Side-chain variants of a minibinder against a transcobalamin-like domain

A phenylalanine stands out from a strand of the target, a transcobalamin-like C-terminal domain-containing protein from Enterococcaceae. With a tyrosine and a leucine, it forms a nonpolar patch bordered by charged residues. All structures and binding effects described here were computed from modelled complexes, and none was measured.

Target sequence: MKKLNRLVLGATLIVTLAGCGAKDSQKTTESSESSAKVSIVLKEENKEFDSKEVSVKEDAVLYDVLKDNYNIEDTKGFITSIDGHKQDEKANKYWLYTINGKQAEKGVQETNVSDGDNVVFDLSKLD

Starting minibinder, 65 residues: SPALIRIQKKMLKKIDKLAKRANPENRREARRVKRKLEALEGDDPLKAQEVLNMLAKVKRKVDNQ

Predicted starting complex, target first:
């Protein structure tokens, strides 16, 4: 009830809150809670070409996060392209990623993200 | 998939090269990863991603030894 709304009916106060809304895209209104802010950086051969912070549900699956925010090509979770930056078998160049500076061990379909995670994808050569 | 099998074969060659320049601890890790590579079916995309990740991890350890 009210607790949430005391912000509302009365009045004078309401005005400022209404001006906030902002994201009222719908019912979701981030009045929901389990949100996580995740930083994603994309690089090719160590040169950054994109950087975003995204809001997702806590424990969201990394693969889903990528599909929601980038143009992904994959074969059953083996990422072959992100935003048109494609792997190259002849050059031994593949998409690899770290989370919080640590080399990932699992594929993106088996990796969950948490609030504050910093994920870096780098299309790089395995020399 | 022929492409994934080619990638797996390249991974095996790469892990062998890493083992040659690895200190004893990292060489043991490289051999462990190699056995996992050899045990994987070469046409499984999910396993290919895991193998790629394992290889990248060993390379990072060897490069930082």
């Amino acid at each position: 009830m009210k607790k949430l709304n005391r912000l509302v009916l009365g009045a004078t106060l309401i005005v400022t809150l209404a001006g906030c809304g902002a994201k009222d895209s719908q019912k979701t209104t981030e009045s929901s809670e389990s949100s996580a802010k995740v930083s994603i950086v994309l690089k090719e051969e160590n040169k950054e070409f994109d950087s975003k912070e995204v809001s997702v549900k806590e424990d969201a699956v990394l693969y889903d996060v990528l599909k929601d925010n980038y143009n992904i090509e994959d074969t059953k979770g083996f990422i072959t392209s992100i935003d048109g930056h494609k792997q190259d078998e002849k050059a031994n160049k593949y998409w690899l990623y770290t989370i919080n500076g640590k080399q990932a061990e699992k594929g993106v379909q088996e990796t969950n993200v948490s609030d504050g995670d910093n994920v870096v994808f780098d299309l790089s050569k395995l020399d | 998939s022929p492409a994934l099998i080619r990638i797996q074969k390249k991974m095996l060659k790469k892990i062998d090269k890493l083992a040659k320049r690895a200190n004893p601890e990292n060489r043991r890790e490289a051999r462990r990863v190699k056995r996992k590579l050899e045990a994987l079916e070469g046409d499984d995309p999910l396993k290919a991603q895991e193998v790629l990740n394992m290889l990248a991890k060993v390379k990072r350890k060897v490069d930082n030894q």

In the starting design, binder helix 3 lay across target Phe78, Tyr94 and Leu96, while helix 1 reached target Glu89 and Tyr94. Every mutation was made in the binder, and residues numbered 75 or above belong to the target. Each candidate was built from and compared with the best design so far.

Changing arginine 60 to leucine, in helix 3, left predicted binding about the same. The arginine had only grazed target Thr98 and Gln103, and the leucine found no steady partner, although binder Leu4 met target Phe78. The starting design was retained.

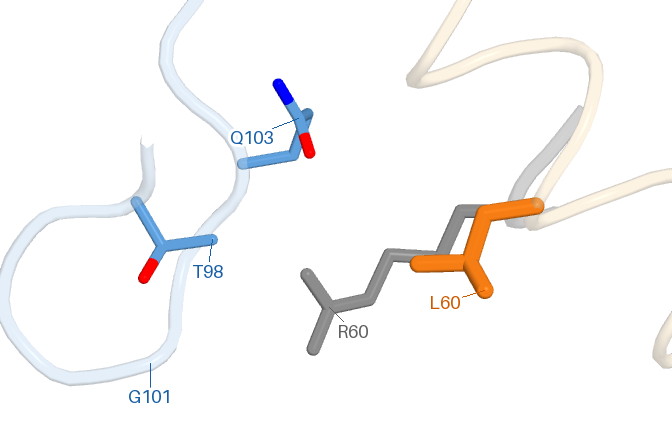
Arginine 60 to leucine, with the old side chain in gray, the new one in orange and target Thr98, Gly101 and Gln103 in blue. These views use one predicted model apiece and draw its polar contacts as dashes; only those that persist from model to model count as bonds in the text.

Lysine 59 to arginine, one position earlier, was also computed to be neutral and was not kept. The side chain traded contact with target Asp127 for contact with Leu126 and a hydrogen bond to the Lys125 backbone. Binder Lys14 also reached Leu126, but Ala48 left target Phe78, so gains and losses may have cancelled.

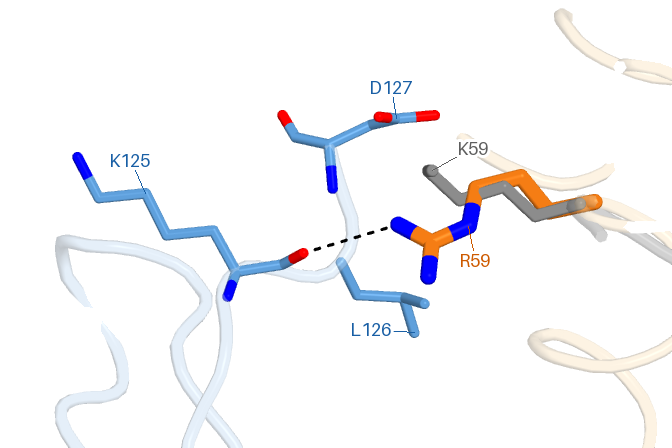
Lysine 59 to arginine, with target Lys125, Leu126 and Asp127.

Mutating lysine 57 to isoleucine in helix 3 made no clear difference to predicted binding, and the lysine stayed. Isoleucine rested against target Gln103 and Glu105 without the former salt bridge to Glu105, suggesting that this charge pair was replaceable.

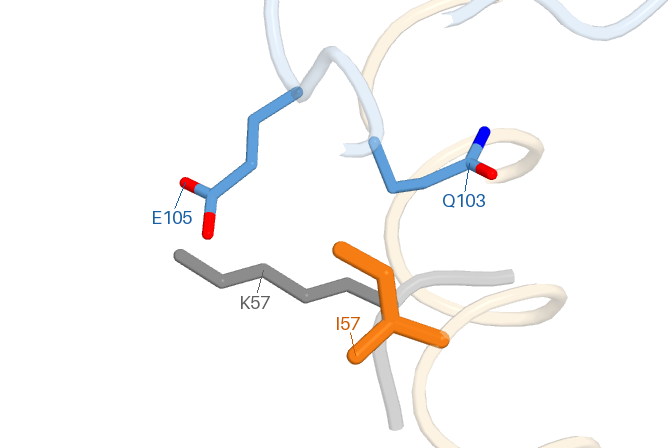
Lysine 57 to isoleucine, beside target Gln103 and Glu105.

The next candidate, aspartate 16 to glutamate in helix 1, was predicted to bind about as well and was set aside. Neither acidic side chain engaged the target consistently.

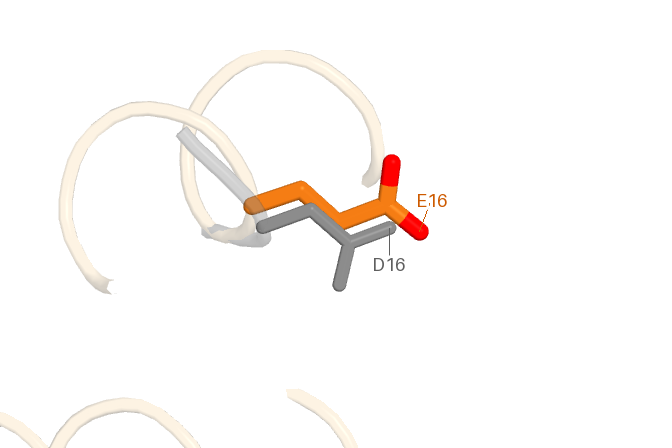
Aspartate 16 to glutamate, with no target residue near enough to draw.

Isoleucine 7 to arginine in helix 1, combined with leucine 52 to phenylalanine in helix 3, was predicted to weaken binding. Ile7 had touched target Glu89 and Tyr94, and Leu52 had covered Phe78 and Tyr94, but neither replacement could be placed reliably. A charge beside the nonpolar patch or extra bulk within it could be responsible. Both mutations were dropped.

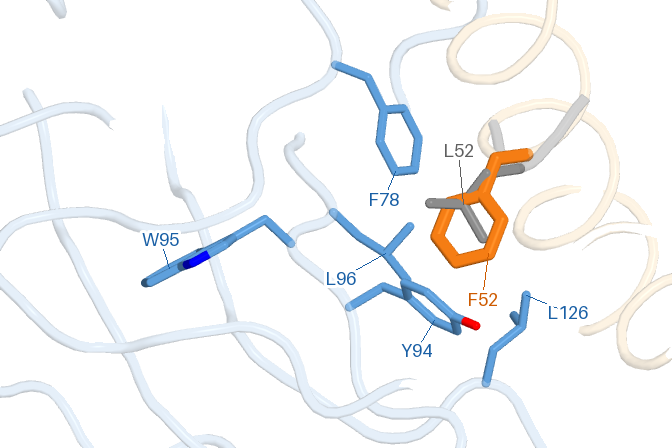
Leucine 52 to phenylalanine, with target Phe78, Tyr94, Trp95, Leu96 and Leu126.

Arginine 6 to leucine in helix 1, together with lysine 57 to asparagine, left modelled binding essentially unchanged. Salt bridges to target Glu89 and Glu105 gave way to a simple contact from Leu6 and a hydrogen bond from Asn57, respectively. The pair was not adopted.

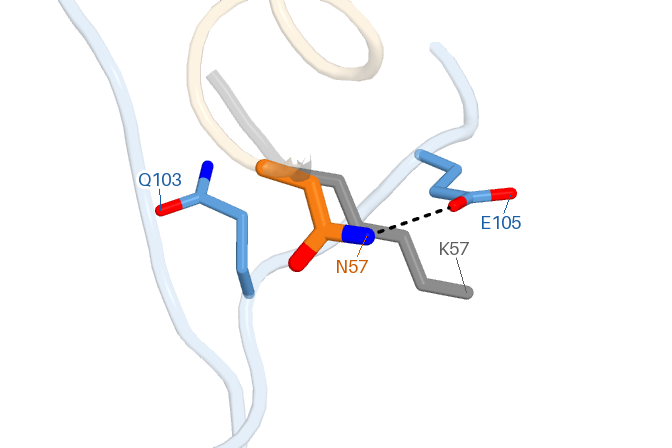
Lysine 57 to asparagine, with target Gln103 and Glu105.

Proline 45 to methionine, early in helix 3, was predicted to strengthen binding. Methionine kept the proline's contacts with target Thr75 and Lys76 and extended to Phe78, plausibly because its long, flexible side chain could settle against the ring. Binder Asp43 also formed a salt bridge with target Lys76, and binder Leu46 and Lys14 met Lys76 and Leu126, respectively. This became the best design so far.

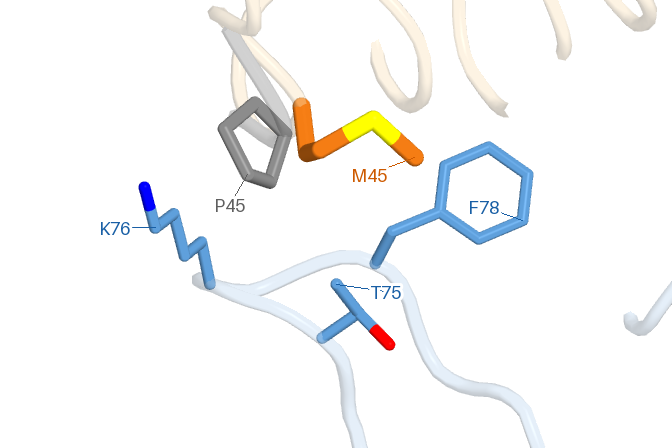
Proline 45 to methionine, with target Thr75, Lys76 and Phe78.

A candidate carrying alanine 48 to glutamate and lysine 59 to glutamate, both in helix 3, was far less likely to bind, by the model, and was discarded. Ala48 had sat against target Phe78 and Lys59 against Asp127, whereas the placement of the glutamates was uncertain. A carboxylate would probably suit neither the aromatic ring nor the acidic neighbor, but the effects were not separated.

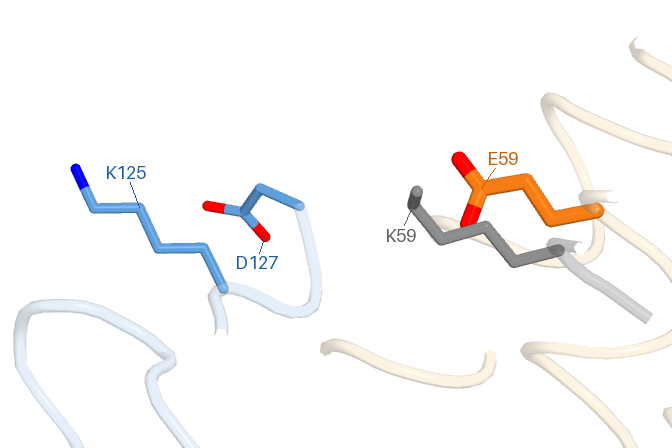
Lysine 59 to glutamate, with target Lys125 and Asp127.

On its own, alanine 48 to threonine was computed to be unfavorable, so alanine remained. The contact with target Phe78 disappeared, binder Met45 and Leu46 lost target Lys76, and binder Leu52 lost Leu96. New contacts with target Asn92 and Gln103 did not compensate. A branched side chain may be too large to let the helix sit closely here.

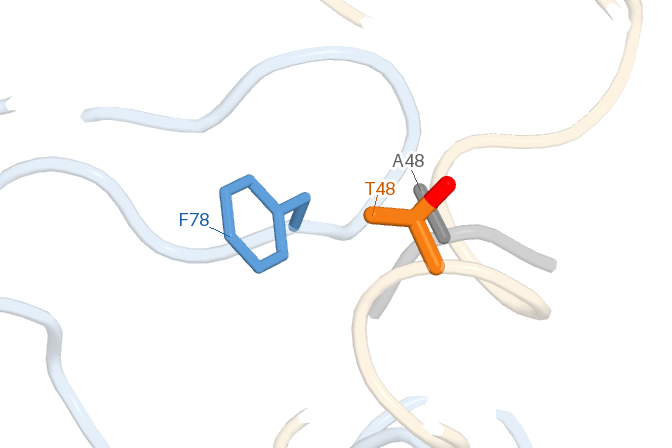
Alanine 48 to threonine, beside target Phe78.

Leucine 52 to glycine with asparagine 53 to isoleucine, midway along helix 3, was predicted to weaken binding greatly. Leu52 had spanned target Phe78, Tyr94 and Leu96, while Asn53 had touched Ala104 and Glu105 and hydrogen-bonded to the Lys106 backbone. No dependable arrangement emerged for the new residues. Glycine removes nonpolar surface and tends to destabilize helices, though the isoleucine may also have contributed. Neither was kept.

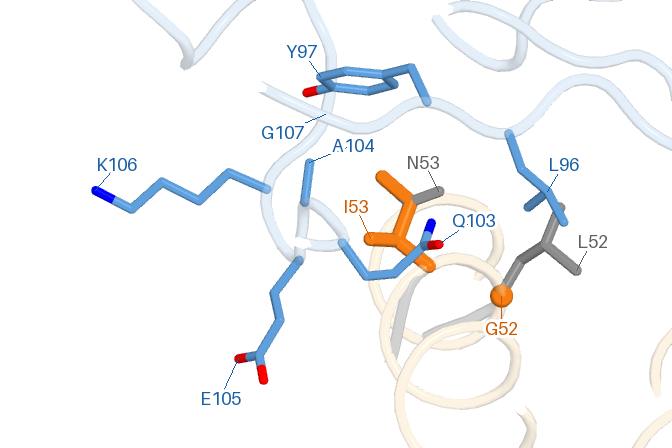
Leucine 52 to glycine and asparagine 53 to isoleucine, laid onto the earlier design's pose, with target Leu96, Tyr97 and Gln103 through Gly107.

With asparagine 53 to phenylalanine, the binder was predicted to bind much more tightly. The hydrogen bond to the target Lys106 backbone was lost, but the ring lay against strand residues Leu96 and Tyr97 and loop residues Glu105, Lys106 and Gly107. Filling the space between strand and loop probably outweighed the polar bond. Binder Gln49 also gained a hydrogen bond to the target Gly77 backbone. Phe53 was carried forward with Met45.

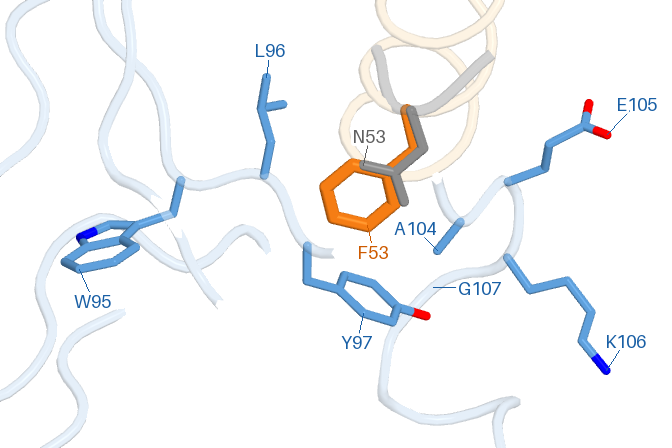
Asparagine 53 to phenylalanine, among target Trp95 through Tyr97 and Ala104 through Gly107.

Isoleucine 7 to threonine was computed to be strongly unfavorable and was rejected. Ile7 had by now been resting on target Phe78, whereas threonine touched Tyr94 instead. Binder Lys10 lost its hydrogen bond to the target Glu89 backbone, and Asp43 its salt bridge to Lys76. The smaller, more polar residue probably covered the aromatic patch poorly.

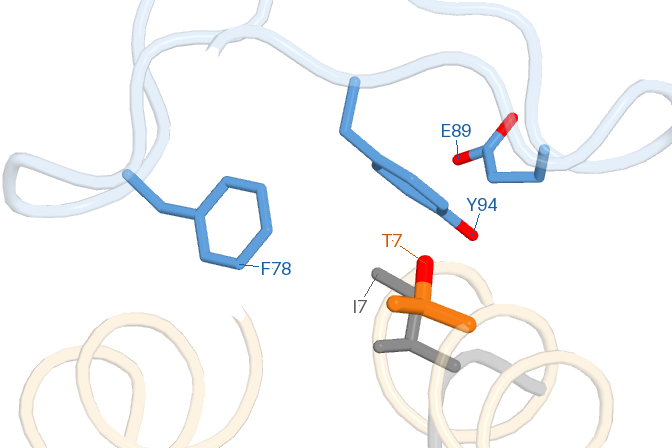
Isoleucine 7 to threonine, with target Phe78, Glu89 and Tyr94.

Arginine 6 to lysine gave a candidate predicted to bind worse, and arginine was retained. Lysine still touched target Glu89 but formed no salt bridge. That loss is an incomplete explanation, since leucine here had been tolerated in an earlier double mutant.

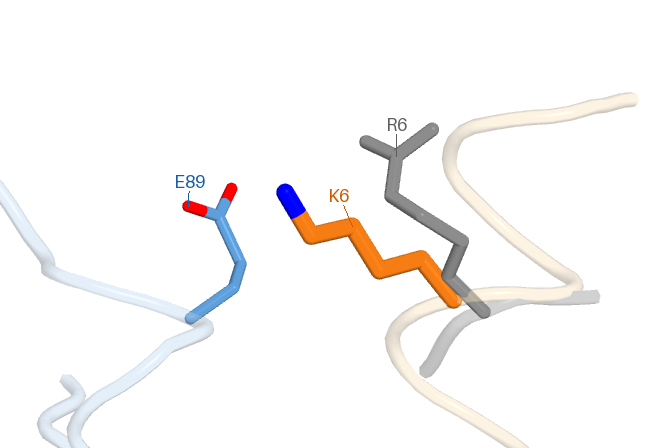
Arginine 6 to lysine, beside target Glu89.

Changing methionine 45 to aspartate was predicted to weaken binding sharply. Aspartate stayed against target Thr75 and Lys76 but fell short of Phe78, and the links from binder Asp43 to Lys76 and from Lys10 to the Glu89 backbone vanished. A short, charged side chain seems ill suited to the edge of the nonpolar patch. The mutation was dropped.

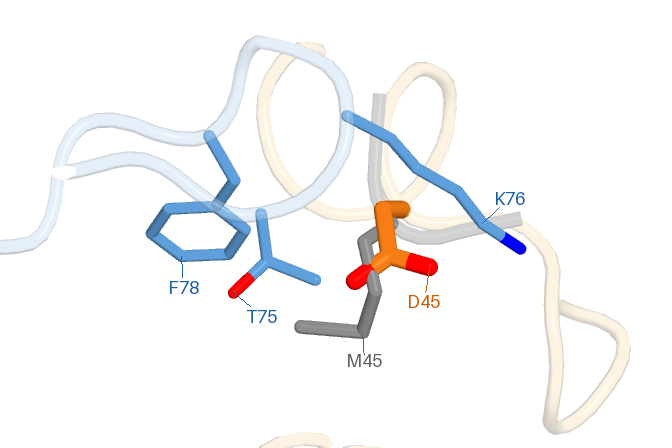
Methionine 45 to aspartate, with target Thr75, Lys76 and Phe78.

Methionine 45 to tyrosine made binding less likely, by the model, so methionine stayed. Tyrosine touched the same target residues, Thr75, Lys76 and Phe78, so reaching Phe78 was not sufficient. Its rigid ring may have shifted the binder, as Lys10 lost its bond to target Glu89 and Asp43 fitted less closely against Lys76.

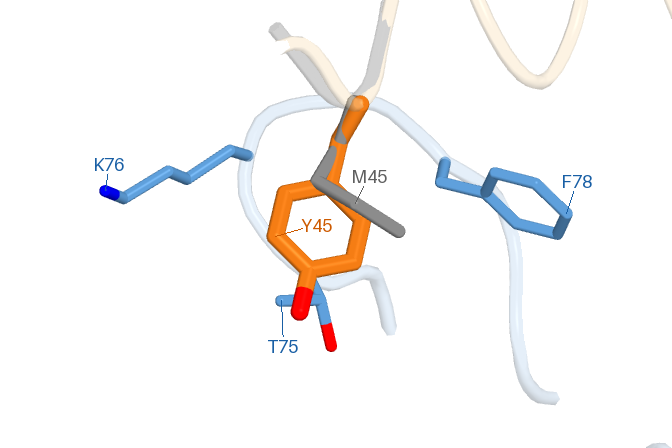
Methionine 45 to tyrosine, with target Thr75, Lys76 and Phe78.

Methionine 54 to arginine, in helix 3, had no appreciable effect on computed binding and was not taken up. A marginal contact with target Glu105 became a salt bridge. As at position 57, pairing with this glutamate seemed to matter little, perhaps because water competes for it.

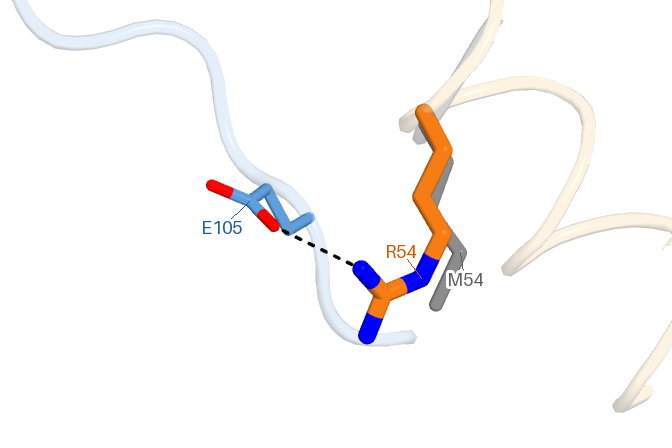
Methionine 54 to arginine, beside target Glu105.

Isoleucine 7 to phenylalanine and lysine 10 to arginine, a turn apart in helix 1, were together predicted to strengthen binding. Phe7 kept target Phe78 and added Tyr94, while Arg10 preserved the hydrogen bond to the Glu89 backbone and lay along Glu89 and Lys90. Binder Lys14 exchanged a bond to the target Leu126 backbone for a salt bridge with Asp127. Either aromatic packing or the broader arginine could account for the gain, and both mutations entered the best design so far.

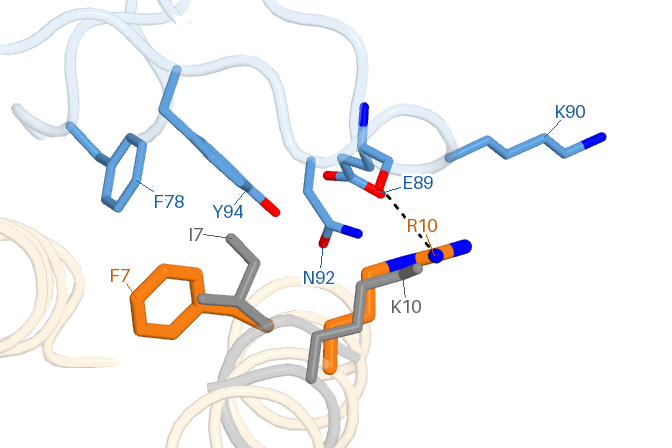
Isoleucine 7 to phenylalanine and lysine 10 to arginine, with target Phe78, Glu89, Lys90, Asn92 and Tyr94.

The candidate with lysine 14 to asparagine in helix 1 and leucine 46 to valine in helix 3 was predicted to bind better. Lys14 had touched target Asn92 and paired with Asp127, whereas Asn14 hydrogen-bonded to Asn92 and met Leu126. Val46 kept the leucine's contact with target Gly77 and added Gln109. The shorter side chains may fit these loops more closely, although neither was tested alone. Both were carried forward.

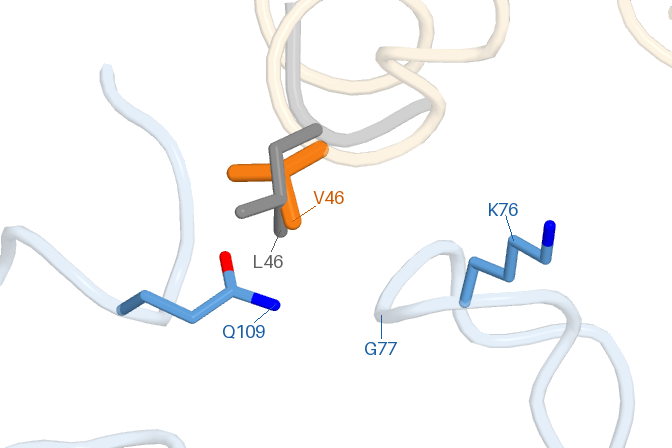
Leucine 46 to valine, with target Lys76, Gly77 and Gln109.

Aspartate 43 to tryptophan, in the loop before helix 3, was computed to be unfavorable and was not kept. The salt bridge to target Lys76 disappeared, and the indole found no lasting contact in return. Binder Arg6 also lost its salt bridge with Glu89, and Val46 left Gly77 and Gln109. The aspartate probably helped to hold this end of the helix against the target.

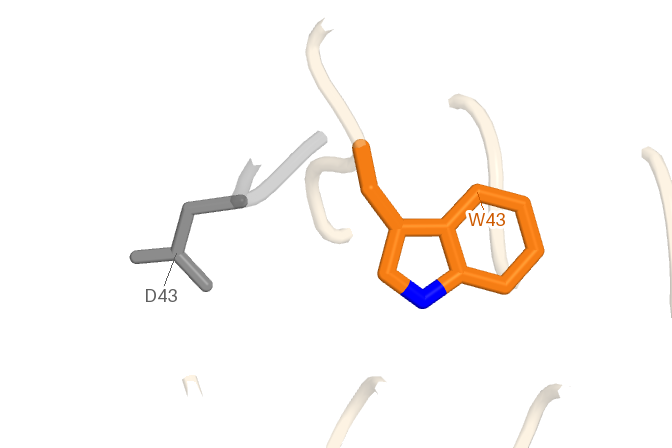
Aspartate 43 to tryptophan, with the old binder laid onto the new pose and no target residue near enough to draw.

The best design overall combined Phe7, Arg10, Asn14, Met45, Val46 and Phe53. It was predicted to bind far better than the starting design, and its interface was modelled with confidence.

Final sequence: SPALIRFQKRMLKNIDKLAKRANPENRREARRVKRKLEALEGDDMVKAQEVLFMLAKVKRKVDNQ

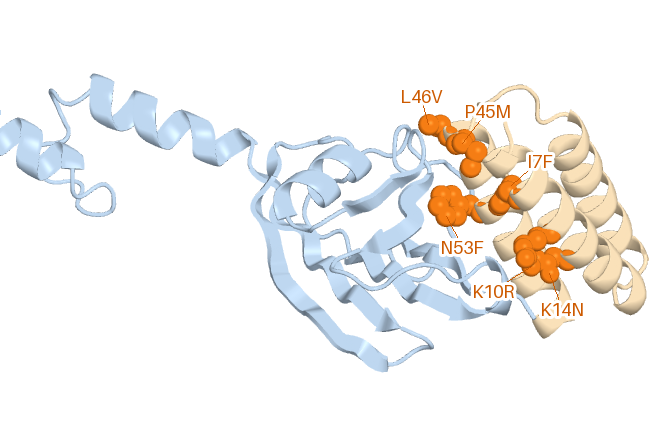
The whole final complex, with the target in pale blue, the binder in pale orange and side chains that differ from the start as orange spheres.

For this target, the predictions favored close nonpolar coverage of Phe78, Tyr94 and Leu96. The clearest individual gains came from an aromatic ring at binder position 53, between target Leu96 and the loop around Lys106, and a flexible methionine at 45 reaching Phe78. A small alanine was preferred at 48 and a sizeable hydrophobic residue at 7. Leucine at 52 lay over target Tyr94 and Leu96, although its replacements were tested only in pairs.

Around this core, the favored design placed binder Asp43 against target Lys76, Arg6 and Arg10 against Glu89, Asn14 against Asn92 and Val46 against Gly77 and Gln109, with Gln49 bonded to the Ile79 backbone. Adding or removing salt bridges to target Glu105 made little computed difference. The predictions argued against threonine at 7 or 48, aspartate or tyrosine at 45, lysine at 6 and tryptophan at 43. On the less direct evidence of paired mutations, they also disfavored charges beside the aromatic patch, an acid facing target Asp127, and removing or enlarging the side chain at 52.